Substitutions in an antibody Fv modelled against a single-stranded DNA-binding protein

The target was a single-stranded DNA-binding protein from Crocinitomicaceae, or possibly one domain of it. The site consisted mainly of β-strands bearing both hydrophobic and charged side chains, together with loop residues near the chain termini.

Target sequence: MNTVHNSVNLIGRTGINPVIRTFTNGVKLAKFSLATNETIFDPNGKTIKTQWHNLVAWGKKAELIEKYVKKGQMIAVEGKLINKVLTDLNGKKSKLTQIQVDEILLINQQLKHA

Starting Fv: VH: DVQLQESGPSLVKPSQTLSLTCSVTGDSVAYKLWSWIRKFPGNRLEYMGYVVGRRITVYNPSLKSRISITRDTSKNQYYLDLNSVTTEDTATYYCANQNLEYWGQGTLVTVSA VL: DIVLTQSPATLSVTPGNSVSLSCRASQSVSNYLHWYQQKSHESPRLLIKFASTRASGIPSRFSGSGSGTDFTLSINSVETEDFGMYFCQQNYDPVWTFGGGTKLEIK

Predicted starting complex, target first:
């Protein structure tokens, strides 16, 4: 459950199928990207600005994502920001921002036939 | 089966806030997606907005400065507040579930001096 | 917003004849286009989901087709209980919208 300290809410579409990793203890990790769009109006007209977000999910949420989330799926996500510092072989540092998924809802999922 | 029922005033004066309640049985308002829709005289439908998940709301941009959708999970109800109403807000208001498969019966709200 | 334009606004038909109702989207909505019927003094009823799948309990005389921007609802052999309003609705974009409606009335 997110606190007011660190809370992210997004609605967007997945970019590619999620990438799933299974660890030796059986725990799953899902990584995927989510596009959010904003319409920008300026003197030259209307443009769409897309922001891409890196999402990660663990355990049972990763299992649900593996099973139900495909490229282009519209989802609602509640989660928190995680900032990582990555160091390459030359010692150069870079920053990776991810969103750890706490809750996910597939907004327009077609239901299985009964 | 999910059942939804709208309640609230049938007459609201211009510039006031219209407040409606949707009471839900057969499912929980704490999760999933819950909507408000209205039908104007002349039979035009307008999708007003929804709550989804625990804290996410999406509103029709034409209403975004005036609309608020909230819920009370202990009563299994969700609410519509529409501020600064005018006669143009006279409509039948419906609540509906995530797939718009179950709708309330609708409640007519007249905005008149 | 994605604008859905329905045509015609009014369609007069003799029972027993077949009709087609059009819905055009201002941008692609893939197959996330749904059709509703609303009779006088009733709540809307879902007819067709995802462009072409009939909802539970909907008679086979109703069918839907299309993808992307152009969609059609067909009613084969219209019955007297079919008169009323018909709306398309998209949930492709997070801001969901309805079309302006087509009134189906007796000729």

All structures and effects on binding were computed, and none was measured. Binder residues carry the prefix H: (heavy chain) or L: (light chain), and unprefixed residues belong to the target. Numbering is sequential along each chain. Each mutant was built on and compared with the baseline, the most favorable design up to that point.

(1) The binder with L:Y92E was predicted to bind about as avidly as the baseline. In CDR-L3, L:Tyr92 lay against Arg13 and hydrogen-bonded to it through the backbone. Glutamate kept both interactions and added a salt bridge, while L:Tyr32 reached Arg13 and L:Phe50 reached Gln109. The charge pair may have repaid little more than the cost of desolvating it. Tyrosine was retained.

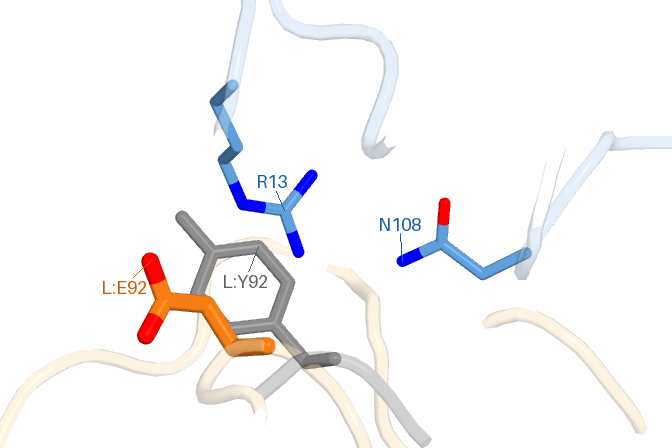
L:Y92E near Arg13 and Asn108, with the old side chain in gray, the new one in orange and target residues in blue. In every panel, a dashed line is a polar contact in that particular model; only those that persist from model to model count as bonds in the text.

(2) Carrying H:L33F, the binder was essentially unchanged in modelled binding. H:Leu33 of CDR-H1 only grazed Ile107, whereas phenylalanine rested against both Leu105 and Ile107. The ring suited this hydrophobic patch, but L:Phe50 lost its contact with Gln110, which may have offset any gain. The substitution was not kept.

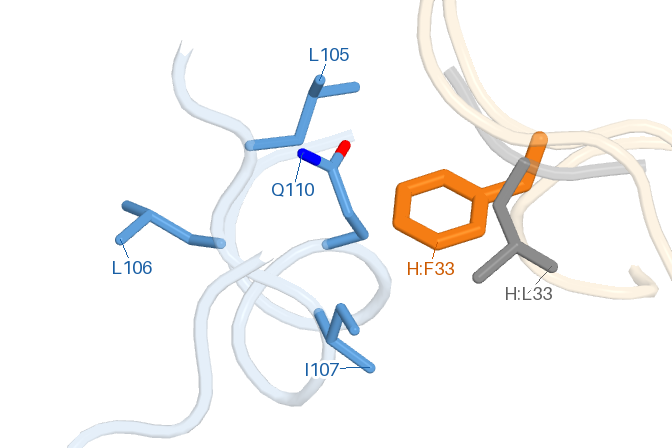
H:L33F with Leu105, Leu106, Ile107 and Gln110.

(3) Predicted affinity for the H:V52Q mutant fell sharply. H:Val52 of CDR-H2 had sat against Ala76 and Leu105, and with glutamine the complex could not be modelled reliably. A longer, polar side chain was probably hard to accommodate on this nonpolar surface, although no new contacts were available to confirm that. Valine stayed.

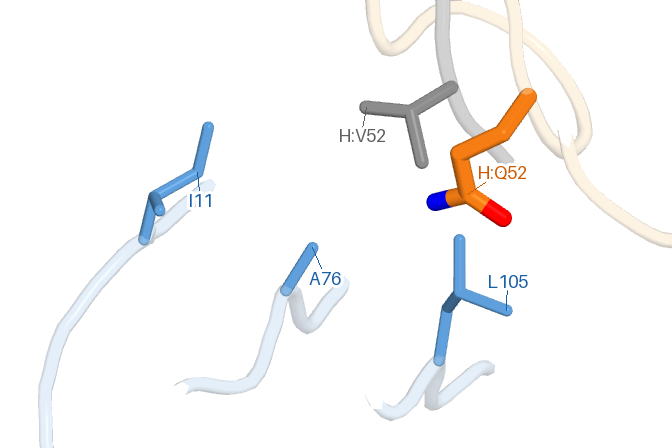
H:V52Q with Ile11, Ala76 and Leu105.

(4) The L:W96F form was predicted to grip the target more tightly. L:Trp96 in CDR-L3 had leaned on Ile107, while phenylalanine made only glancing contact with Met74 and Ile107. These sparser contacts did not explain the gain, though a smaller nonpolar ring may have let the surrounding loops settle more easily. This mutant became the baseline.

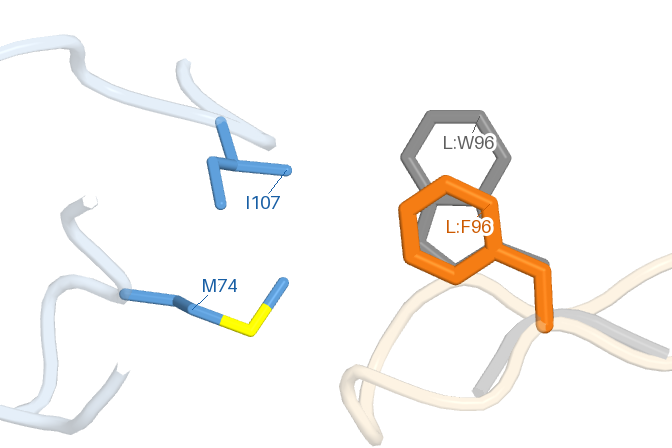
L:W96F with Met74 and Ile107.

(5) In the modelled complex, the L:N91S mutant bound more favorably than the baseline. L:Asn91, also in CDR-L3, had made a backbone hydrogen bond with Asn108. Serine preserved it and added a side-chain hydrogen bond to the same residue, suggesting that the short hydroxyl was better placed than the amide. The substitution was carried forward alongside L:W96F.

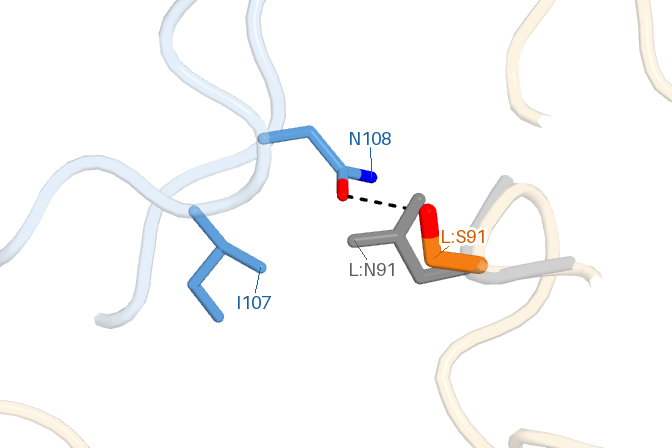
L:N91S with Ile107 and Asn108.

(6) The binder with H:R55T + L:S91G was expected to bind less avidly than the baseline. H:Arg55 in CDR-H2 had hydrogen-bonded to Ser7 and Asn9, lain along Glu78 and formed a backbone hydrogen bond with it. Threonine merely brushed Asn9 and Glu78. L:Gly91 made backbone bonds to Arg13 and Asn108 but lacked the serine hydroxyl, and L:Phe50 gained contact with Gln109. Either loss of polar interactions could have been responsible, and neither substitution was kept.

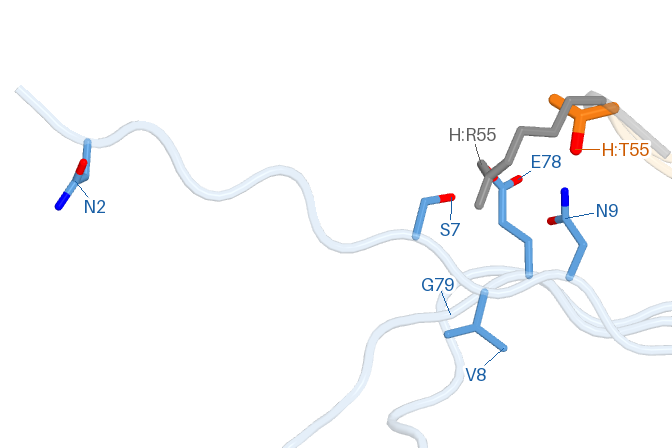
H:R55T with nearby target residues, including Ser7, Asn9 and Glu78.

(7) With H:L33M, predicted binding was about the same as for the baseline. Leucine by now rested against Ile107, and methionine did likewise. As with phenylalanine, one sizeable hydrophobic side chain appeared to serve as well as another. Leucine was retained.

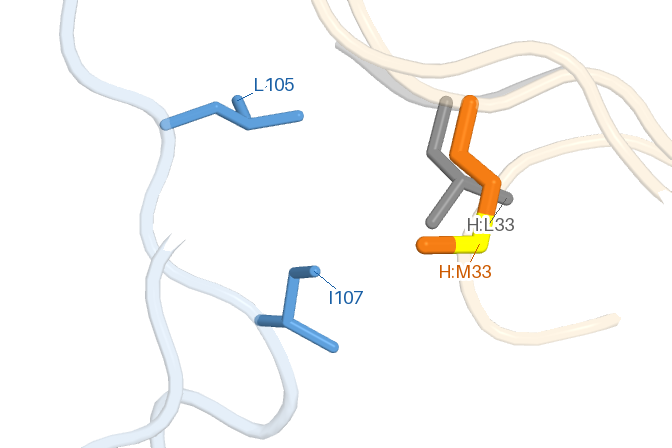
H:L33M with Leu105 and Ile107.

(8) Predicted affinity for the H:V58K mutant stayed roughly level. H:Val58 in CDR-H2 scarcely reached Ile11. Lysine made fuller contact, presumably through its aliphatic stem, and H:Tyr50 also met Ile11. The added contact brought no evident benefit, and the baseline stood.

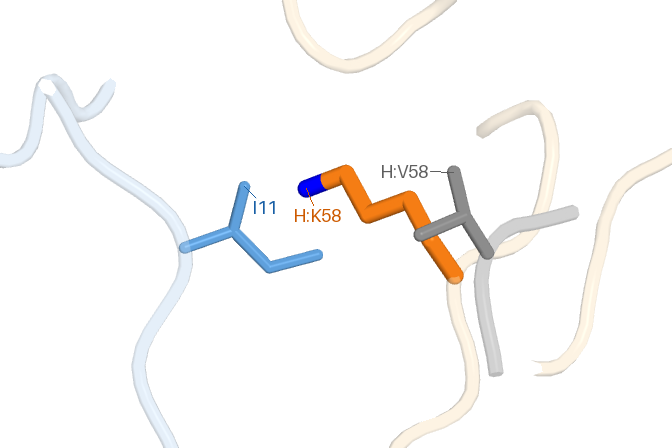
H:V58K beside Ile11.

(9) The H:R55H + L:Y92W form was modelled as gripping the target about as tightly as the baseline. Histidine gave up the hydrogen bonds to Ser7 and Asn9, but kept the packing and backbone bond at Glu78 and added a side-chain hydrogen bond to it. Tryptophan reproduced the interactions of L:Tyr92 with Arg13. Unless opposing effects cancelled, this suggested that engaging Glu78 mattered more than having arginine itself. The pair was not adopted.

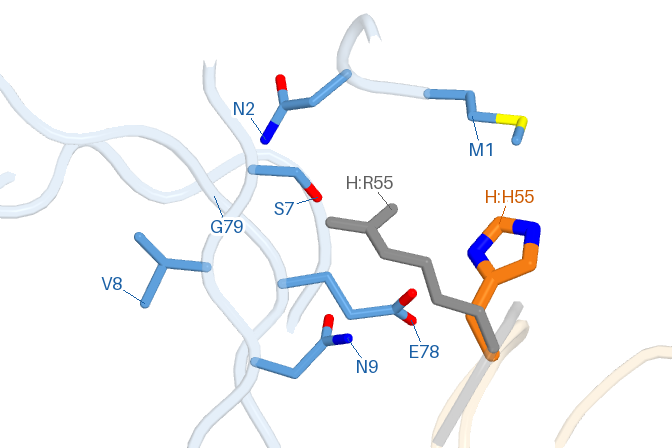
H:R55H with nearby target residues, including Ser7, Asn9 and Glu78.

(10) In the computed complex, the H:V58L mutant bound about as favorably as the baseline. Leucine, like lysine, turned a marginal contact with Ile11 into a firmer one. Since neither a charged nor a hydrophobic extension helped, this position seemed peripheral, and valine was left in place.

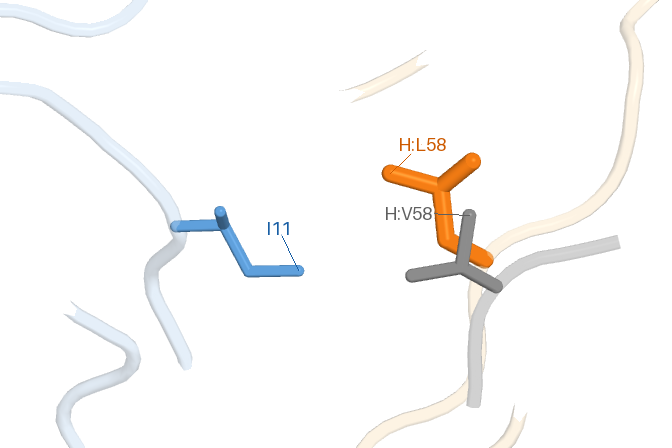
H:V58L beside Ile11.

(11) The binder with L:F96H was predicted to bind less avidly than the baseline. Phenylalanine had lightly touched Ile107, whereas histidine made no lasting contact with the target, and H:Leu33 also lost its hold on Ile107. A polar ring probably suited this hydrophobic neighborhood poorly. Of the three rings tried, phenylalanine was the most favorable, and it was kept.

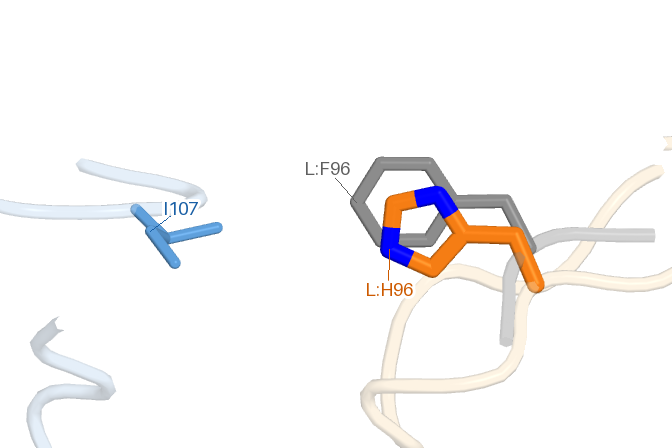
L:F96H beside Ile107.

(12) Carrying H:K32F + L:Y92Q, the binder was impaired in predicted binding. In CDR-H1, phenylalanine only skimmed Leu105, as H:Lys32 had. L:Gln92 kept the backbone bond to Arg13 but no longer lay against it, and L:Ser91 gained a backbone bond to that arginine. Tyrosine, glutamate and tryptophan had all packed against Arg13, so losing that contact was a plausible cause, although the heavy-chain change could not be excluded. Both were discarded.

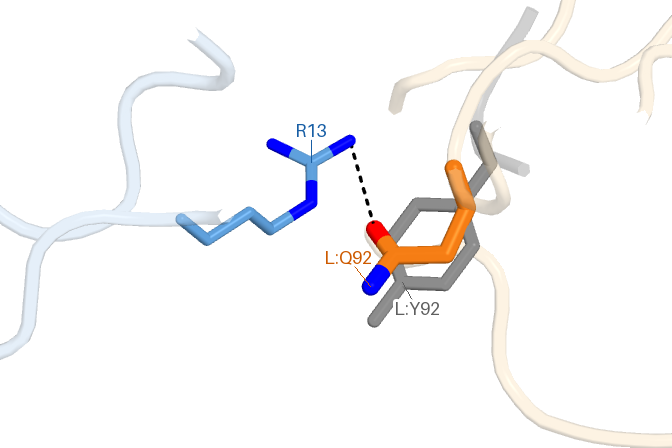
L:Y92Q beside Arg13.

(13) Predicted affinity for the H:G53D + L:Y32F mutant dropped steeply. H:Gly53 in CDR-H2 had lain just within reach of Glu78 and Leu105, while aspartate only grazed Glu103. H:Arg54 and H:Arg55 lost their backbone bonds to Glu78, and H:Ile56 lost contact with it, although H:Val58 gained contact with Ile11. In CDR-L1, phenylalanine met Asn108 as tyrosine had. Repulsion between the new carboxylate and the two target glutamates may have displaced CDR-H2, but the substitutions were not tested separately. Neither was retained.

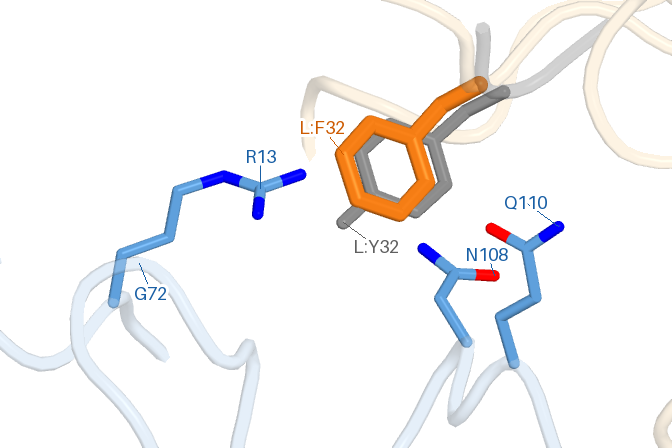
L:Y32F with Arg13, Gly72, Asn108 and Gln110.

(14) The H:I56G form was predicted to hold the target about as tightly as the baseline. H:Ile56 in CDR-H2 had covered Asn9, Ile11, Ala76 and Glu78, and glycine made no persistent contact. H:Val52 also parted from Ala76 and Leu105, and H:Arg55 lost its bond to Ser7. The contacts did not explain why so much could be lost without penalty. The result did suggest that H:V52Q had suffered more from introducing glutamine than from losing the valine contacts. Isoleucine remained.

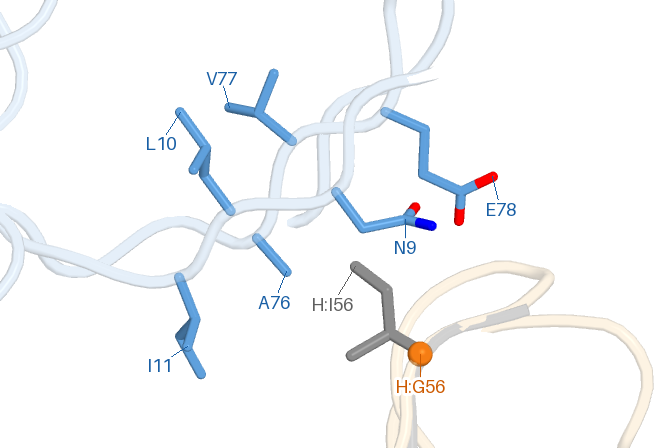
H:I56G with nearby target residues, including Asn9, Ile11, Ala76 and Glu78.

(15) In the modelled complex, the H:R55I + L:P94N mutant bound less favorably than the baseline. Isoleucine rested on Asn9 but made none of the arginine's hydrogen bonds. H:Arg54 lost its backbone bond to Glu78, and H:Ile56 lost contact with that residue. In CDR-L3, L:Pro94 had touched Ile11 and Met74, whereas asparagine reached only Met74. As in the threonine mutant, weaker predicted binding accompanied disengagement from Glu78, but in both cases a second substitution may have contributed. The baseline was unchanged.

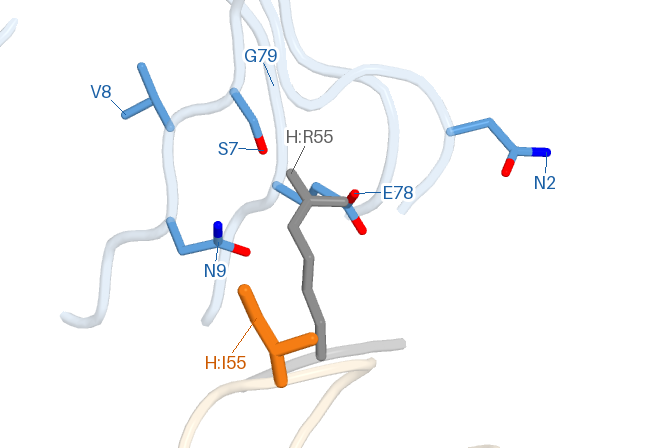
H:R55I with nearby target residues, including Ser7, Asn9 and Glu78.

(16) The binder with H:G53L + H:E101D was expected to bind more avidly than the baseline. Where glycine had made only faint contact, leucine nestled against Ala76, Val77, Glu78, Glu103, Ile104 and Leu105. Neither glutamate nor aspartate at H:101, in CDR-H3, contacted the target consistently. Filling a vacant space across the target strands with an uncharged side chain was the likelier explanation, although leucine was not tested alone. Both substitutions entered the baseline.

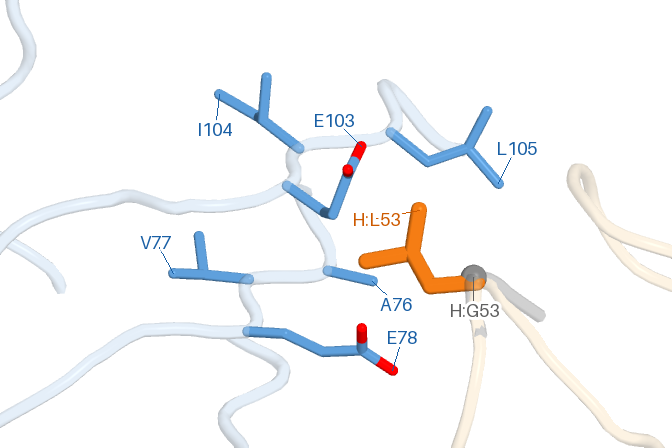
H:G53L with Ala76, Val77, Glu78, Glu103, Ile104 and Leu105.

(17) Carrying H:L33A + H:N99Q, the binder was weakened in computed binding. Alanine lost the leucine's contact with Ile107 and only brushed Leu105. Position H:99 in CDR-H3 made no stable contact as either asparagine or glutamine. Since phenylalanine and methionine had been tolerated at H:33, the loss of hydrophobic bulk was a reasonable explanation, though an indirect effect of H:N99Q remained possible. The pair was not kept.

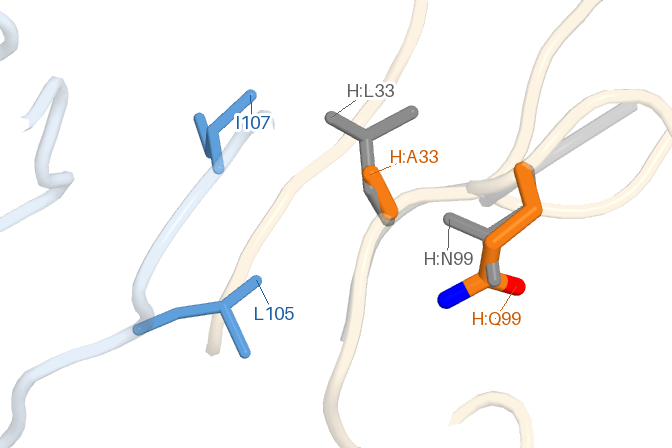
H:L33A + H:N99Q, shown with Leu105 and Ile107.

The best design overall was mutant 16, which carried H:G53L + H:E101D + L:N91S + L:W96F. Its interface was modelled with confidence, and its predicted binding was far better than that of the starting Fv.

Final Fv: VH: DVQLQESGPSLVKPSQTLSLTCSVTGDSVAYKLWSWIRKFPGNRLEYMGYVVLRRITVYNPSLKSRISITRDTSKNQYYLDLNSVTTEDTATYYCANQNLDYWGQGTLVTVSA VL: DIVLTQSPATLSVTPGNSVSLSCRASQSVSNYLHWYQQKSHESPRLLIKFASTRASGIPSRFSGSGSGTDFTLSINSVETEDFGMYFCQQSYDPVFTFGGGTKLEIK

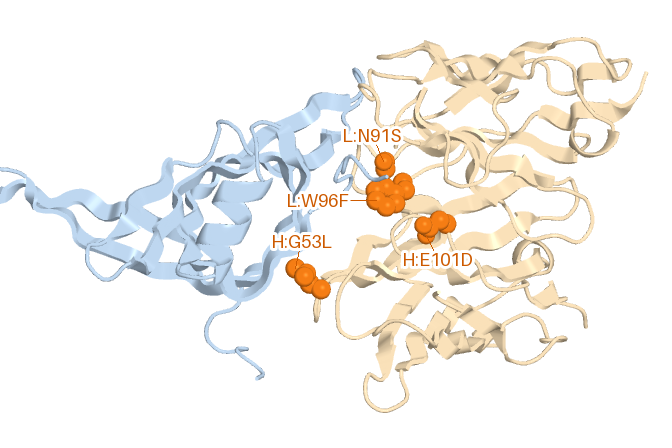
The final complex, with the target in pale blue, the binder in pale orange and side chains differing from the start as orange spheres.

Taken together, the predictions favored a binder that met the target strands with CDR-H2 and held Arg13 and Asn108 with CDR-L3. In the heavy chain, this meant a compact nonpolar H:Val52 on Ala76, H:Leu53 (gained together with H:Asp101) filling the space beside it, and a sizeable hydrophobic residue at H:33 over Ile107. H:Arg54 and H:Arg55 made backbone bonds to Glu78 and formed salt bridges with Glu103 and Glu78, respectively, though histidine appeared acceptable at H:55. In the light chain, the predictions favored a small hydroxyl at L:91 for Asn108, a side chain at L:92 that lay against Arg13, and phenylalanine at L:96. Extra bulk at H:58 brought nothing, and the H:56 side chain appeared dispensable.

The predictions argued against glutamine at H:52 and histidine at L:96. Less certainly, because these came in pairs, they disfavored an acid at H:53, β-branched residues at H:55, alanine at H:33 and glutamine at L:92.